# A nanobody on the face of a cohesin domain

The surface covered by this nanobody is a stretch of β-sheet, mixing acidic, polar and nonpolar side chains, bordered by loops rich in charge. It belongs to the cohesin domain of cellulosomal-scaffolding protein A from *Acetivibrio thermocellus*. All structures and binding outcomes here are computed, not measured.

Target sequence: ATMTVEIGKVTAAVGSKVEIPITLKGVPSKGMANCDFVLGYDPNVLEVTEVKPGSIIKDPDPSKSFDSAIYPDRKMIVFLFAEDSGRGTYAITQDGVFATIVATVKSAAAAPITLLEVGAFADNDLVEISTTFVAGGVNLGSSVPTTQPNVPSD

Starting nanobody: QLQLVESGGGLVQAGGSLRLSCTASGSATIMGWFRQGPGKEREFVAYINVRYGKTYYADSVKGRFTISRDNAKNTLYLQMNSLKSEDTAVYYCAALAKEEDTSYSVWGKGTRVTVSS

The predicted pose of the binder on its target:
């Protein structure tokens, strides 16, 4: 079976703070113990300020298993996860939000968030989990008021 | 065909130190150490994410063991300090390799560590 990583789709006005969930679906019952991947975005359109660990991360201190980094100069966000109990206790075994991207909308343009790289997704025996990504982002294919920048009238 | 060759196992007194090495013949995205003690299930000891250098440790070894990698030698290390009898195990180097859009796991043959009290 194939696990899906779904990048959320959000519509919001310029200046709004938004949260874009990264959701895992079809998590194997044996669990996901290790992953890394890189998402791309446009910092001229979307100011990413924070990445929060999601509710499906079991470690009581999520920072022990989850990490991320935002690189606006490279237009990318890095995501890292490894369960750290030694016996799979904190492997992710249920569907839900893996991480949340927190951003401010800077422009009315469409702001896709897409996969750039994947290292792998693996269970606690280092067996690869077949995984697909579904792209998302902010203001994709929807009208955003073109008057949000205040355009002078004639 | 990534290959992993471990070395450095042996007999050591409790409280002592030992360094394990694992030489890789190719590229990996994740490398790490696992161990299996007498009558126990295999457990992870430490991982390193090769691209970003992030390290992860099992709770039982935090503060005592250090994983590191020498990129020039393509060699993974496990420095084991303050060893306890509970650390007696066969230690396996493992990696998640990526070749031609395919990922696969690779395991070394293991190196034995015996901690005498």
């Amino acid at each position: 079976a194939t696990m899906t990583v779904e990048i959320g789709k959000v519509t919001a006005a310029v200046g709004s703070k938004v949260e874009i969930p990264i959701t895992l679906k079809g998590v194997p019952s044996k669990g996901m113990a290790n992953c890394d991947f890189v998402l791309g975005y446009d910092p001229n359109v979307l100011e990413v300020t924070e990445v929060k660990p999601g509710s499906i991360i079991k470690d009581p201190d999520p920072s022990k298993s989850f990490d991320s980094a935002i690189y606006p100069d490279r237009k990318m966000i890095v995501f890292l996860f490894a369960e750290d109990s030694g016996r799979g206790t904190y492997a992710i075994t249920q569907d839900g939000v893996f991480a949340t991207i927190v951003a401010t909308v800077k422009s009315a343009a469409a702001a896709p968030i897409t996969l750039l790289e994947v290292g792998a997704f693996a269970d606690n025996d280092l067996v690869e989990i077949s995984t697909t990504f579904v792209a998302g982002g902010v203001n994709l294919g929807s009208s955003v008021p073109t008057t949000q920048p205040n355009v002078p009238s004639d | 065909q990534l290959q992993l060759v471990e070395s450095g196992g042996g007999l050591v007194q409790a409280g002592g130190s030992l360094r394990l090495s694992c030489t890789a013949s190719g590229s990996a995205t994740i490398m790490g150490w696992f161990r299996q003690g007498p009558g126990k299930e295999r457990e992870f000891v430490a991982y390193i994410n090769v691209r970003y250098g992030k390290t992860y440790y099992a709770d039982s070894v935090k503060g005592r063991f250090t994983i590191s990698r020498d990129n020039a030698k393509n060699t993974l290390y496990l420095q084991m300090n303050s060893l306890k009898s509970e650390d007696t195990a066969v230690y396996y180097c493992a990696a998640l390799a990526k070749e031609e859009d395919t990922s696969y796991s690779v395991w070394g043959k293991g190196t034995r560590v015996t901690v005498s009290s």

Residues are numbered sequentially along each chain, not by an antibody scheme. Each variant is compared with the parent sequence, the best design up to that point.

## CDR2 and the target's sheet

Carrying K54N, the predicted complex appears far less stable than that of the parent sequence. In CDR2, the binder's second binding loop, K54 forms a salt bridge with target D67 and rests against target L80. Asparagine has neither the charge nor the reach, which may explain why the variant finds no reliable placement. The edit is dropped.

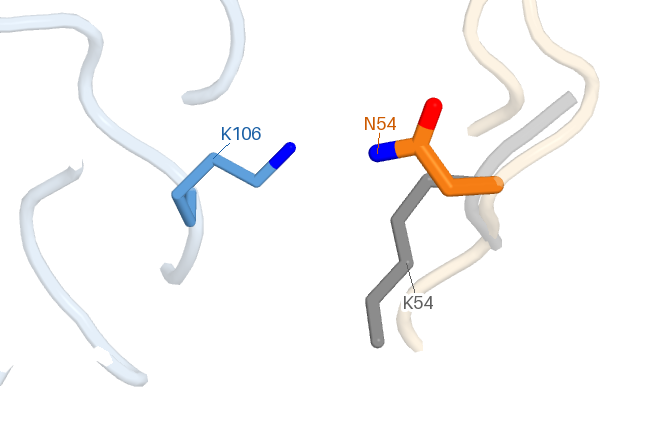
K54N near target K106, with the old binder laid onto the new pose, the old side chain in gray, the new one in orange and the target residue in blue. The close-ups each come from a single predicted structure, whose polar contacts are dashed; the description keeps to bonds found in a majority of the models.

Y47H+N49R+S103N+S105T leaves the binder's predicted hold on the target tighter. N49 offers only a hydrogen bond to target D36, whereas R49 forms a salt bridge with it, lies against target C35, and hydrogen bonds to target N34 and the backbone of target A120. At the start of CDR2, H47 touches target N34 where Y47 touches target A82.

In CDR3, N103 keeps serine's hydrogen bond to target E128, while T105 keeps the packing against target L126 and adds a hydrogen bond to its backbone. This variant cannot apportion the credit, and all four edits enter the parent sequence.

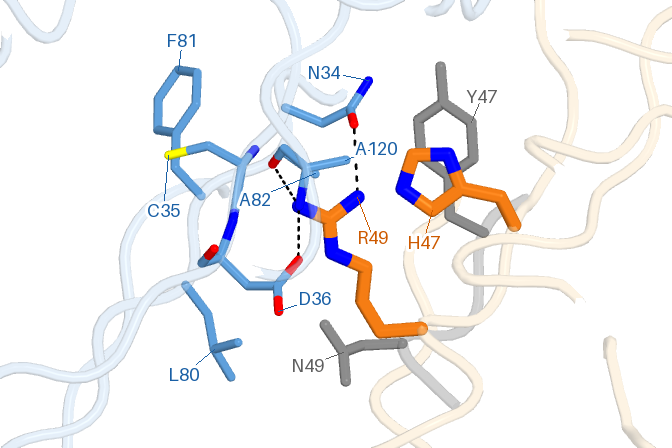
N49R and Y47H among target N34, C35, D36, A82 and A120.

## CDR1 at the edge of the sheet

T29L makes the nanobody a far stronger predicted binder and is carried forward. The contacts do not explain the gain: in CDR1, T29 sits against target G119, while L29 only grazes target G119 and A120.

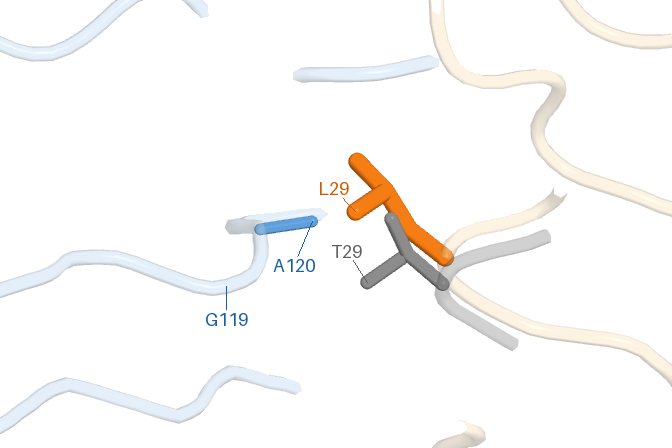
T29L beside target G119 and A120.

If L29Y goes ahead, the parent sequence is expected to be by far the better binder. Tyrosine turns leucine's glancing touch into packing against target G119. Elsewhere, binder H47 gains a hydrogen bond to target N34, but binder D59 loses its backbone hydrogen bond to target D84 and binder L96 leaves target E128. The rigid ring may shift the whole nanobody. L29 stays.

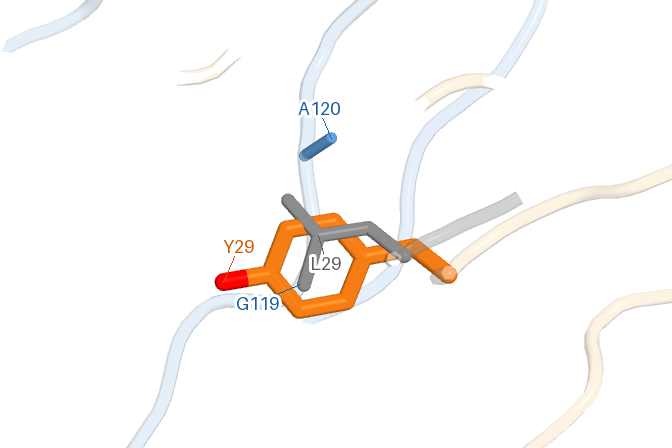
L29Y beside target G119 and A120.

## From the sheet to the loop beside CDR3

With H47Y+R49N+T102D+N103Y, the modelled complex appears about as stable as that of the parent sequence. N49 reduces the arginine's network to a hydrogen bond with target D36. Y47 adds a hydrogen bond to target N34 and contact with target A82. Y103 exchanges the hydrogen bond to target E128 for one to the backbone of target G119, and lies against target A120 and E128. Neither T102 nor D102 makes lasting contact. Gains plausibly offset losses, and the parent sequence is retained.

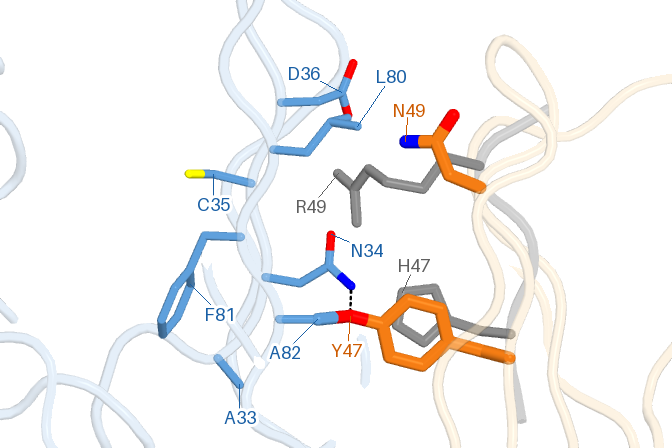
R49N and H47Y among target N34, C35, D36 and A82.

T105I leaves the predicted hold far looser. T105 touches target L126 and hydrogen bonds to its backbone, whereas the variant cannot be docked with confidence. Isoleucine is branched like threonine but larger and without a hydroxyl, suggesting that this site suits a small polar side chain. T105 stays.

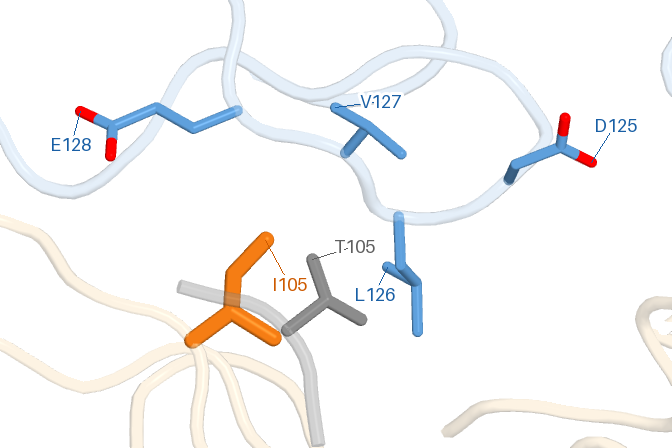
T105I with target D125, L126, V127 and E128.

L96Y leaves the nanobody a far weaker binder in the prediction and is discarded. L96, near the start of CDR3, lies against target E128, and with tyrosine there no convincing complex emerges. The ring may be too bulky for the space between the loop and the target.

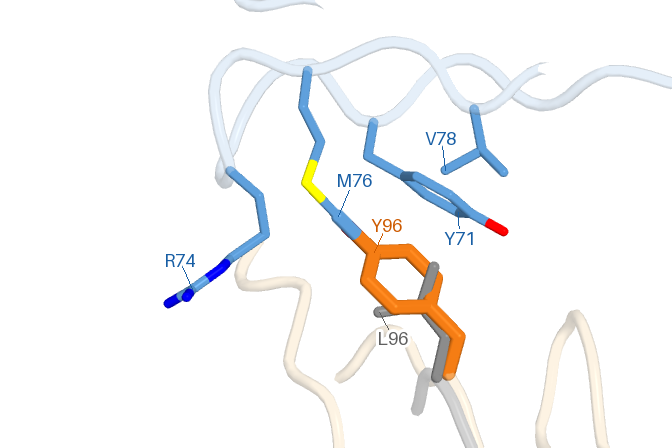
L96Y near target Y71, R74, M76 and V78, with the old binder laid onto the new pose.

## Around target D36 and A82

If R49N is made alone, the parent sequence is predicted to remain the better binder. Asparagine hydrogen bonds to target D36 but gives up the salt bridge and the bonds to target N34 and A120. Binder Y52 also loses contact with target D36, and binder R42 loses its salt bridge to target D125. Arginine's length and charge seem to let it engage neighboring strands at once, and it is kept.

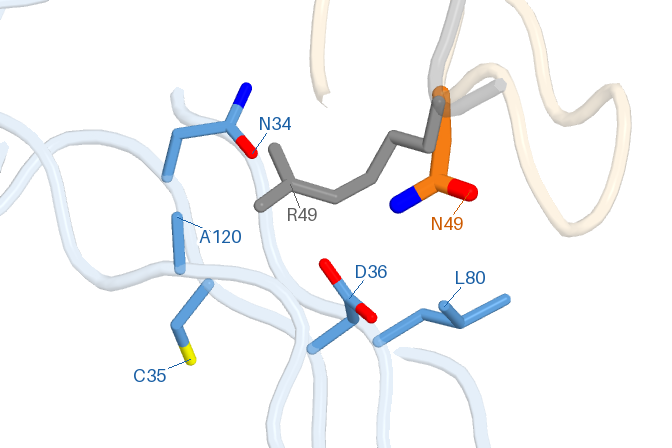
R49N with target N34, C35, D36, L80 and A120.

Carrying Y56M, the computed complex appears far less stable. Y56, just beyond CDR2, rests on target A82, while methionine spreads across target S65, L80, F81 and A82. Meanwhile binder R49 trades its hydrogen bond to target N34 for one to the backbone of target C35, binder Y52 leaves target D36, and binder K40 approaches the likewise positive target R87. These shifts may cost more than the wider packing returns. Y56 stays.

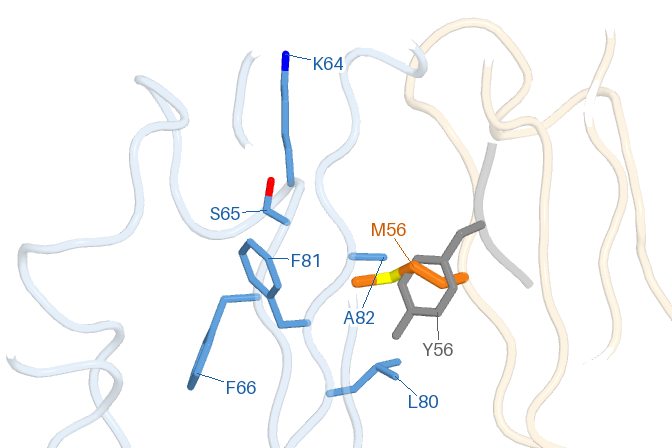
Y56M among target K64, S65, F66, L80, F81 and A82.

Y52E greatly loosens the predicted hold and is not kept. Y52 in CDR2 covers target D36, V38 and L80, but the variant has no dependable binding position. Glutamate removes the aromatic surface and would bring a negative charge close to target D36, and either change could be responsible.

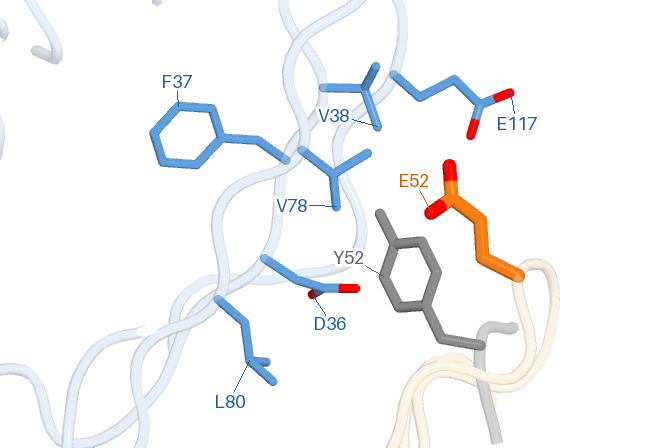
Y52E with target D36, V38, V78, L80 and E117.

L29N+R49F+R51V+N103K yields a far weaker predicted binder. In the parent sequence, L29 brushes target G119 and A120, R49 and R51 form salt bridges with target D36 and E117 respectively, and N103 hydrogen bonds to target E128. The variant's placement is too uncertain to assign contacts. Losing both arginines opposite an acidic patch is a plausible cause, though no edit is isolated. None is adopted.

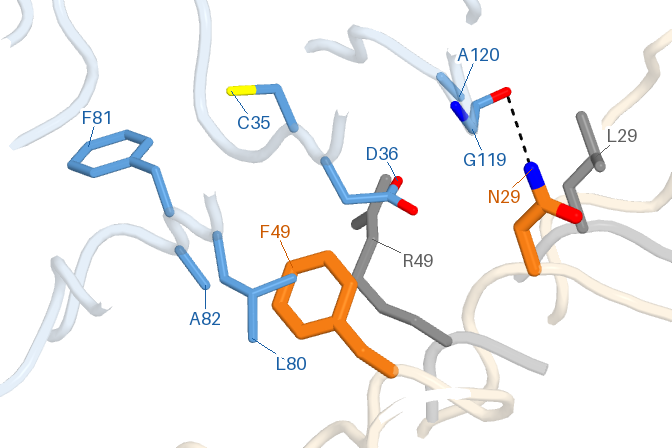
R49F and L29N with target C35, D36, L80, G119 and A120.

## CDR3 and the base of CDR2

If E99G goes ahead, the parent sequence is expected to be outperformed, so the edit is carried forward. Neither glutamate nor glycine at this CDR3 position touches the target consistently, so contacts offer no explanation. Removing a negative charge near an acidic surface might help, as might a more flexible backbone.

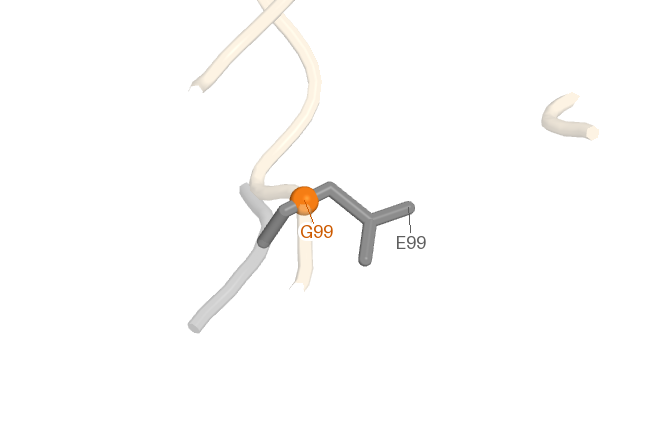
E99G, with no target residue close enough to be drawn.

With H47Y, the modelled complex appears less stable. H47 sits against target N34, whereas tyrosine only skims target N34, A82, N124 and L126, and added packing by binder E43 and F44 apparently does not compensate. H47 stays. Because Y47 hydrogen bonds to target N34 in the earlier variant that also carries R49N, its fit probably depends on its neighbors.

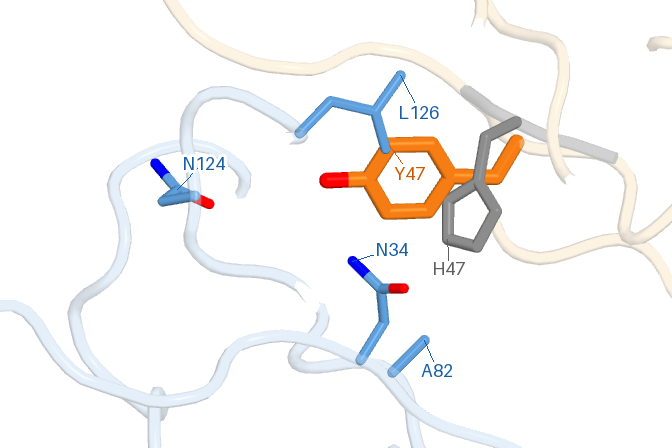
H47Y among target N34, A82, N124 and L126.

R49N+L96G+K98R+N103S leaves the predicted hold far looser. The edits remove the R49 salt bridge to target D36 and shorten L96 and N103, which both meet target E128, while K98 has no persistent contact to lose. No trustworthy arrangement of the complex results. R49N is unfavorable alone, but the share of the other edits is unresolved, and the parent sequence stands.

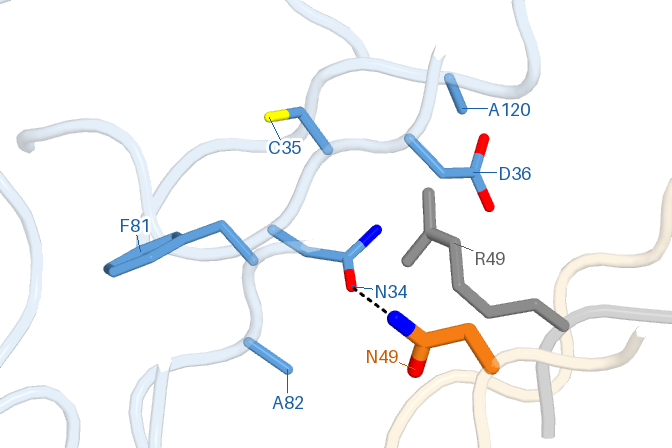
R49N with target N34, C35, D36, F81, A82 and A120.

## The interface as a whole

The best design carries T29L+Y47H+N49R+E99G+S103N+S105T. It is predicted to bind far better than the starting nanobody, and its interface is modelled with confidence.

Final sequence: QLQLVESGGGLVQAGGSLRLSCTASGSALIMGWFRQGPGKEREFVAHIRVRYGKTYYADSVKGRFTISRDNAKNTLYLQMNSLKSEDTAVYYCAALAKGEDTNYTVWGKGTRVTVSS

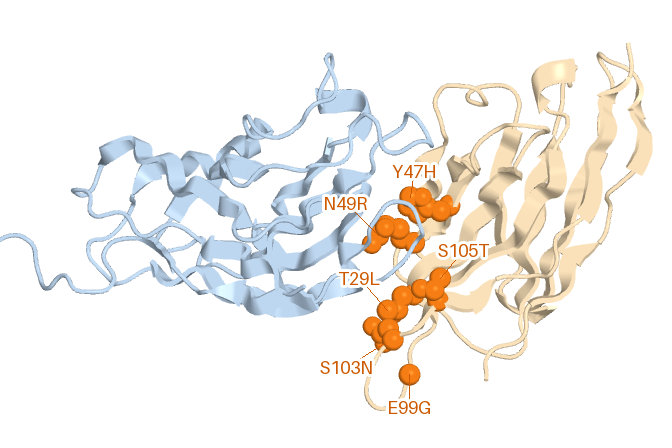
The whole final complex, with the target in pale blue, the binder in pale orange and the side chains that differ from the start as orange spheres.

Against this cohesin, the predictions favor long, positively charged side chains facing the acidic sheet: binder R49 at target D36, binder R51 at target E117 and, at least in the starting design, binder K54 at target D67. Beside them they favor the binder's aromatic Y52 and Y56, with H47 against target N34. Along target L126 to E128, they favor leucine at binder position 96, a hydrogen-bonding residue at 103 and a small hydroxyl side chain at 105. Binder L29 and G99 are preferred despite little or no direct contact.

The binder's framework, unedited at these positions, completes the interface through salt bridges from R42, E43 and K62 and backbone hydrogen bonds from F44 and D59. The predictions argue against stripping positive charge from CDR2 and, on the binder, against an acid at 52, methionine at 56, isoleucine at 105 or tyrosine at 29 or 96.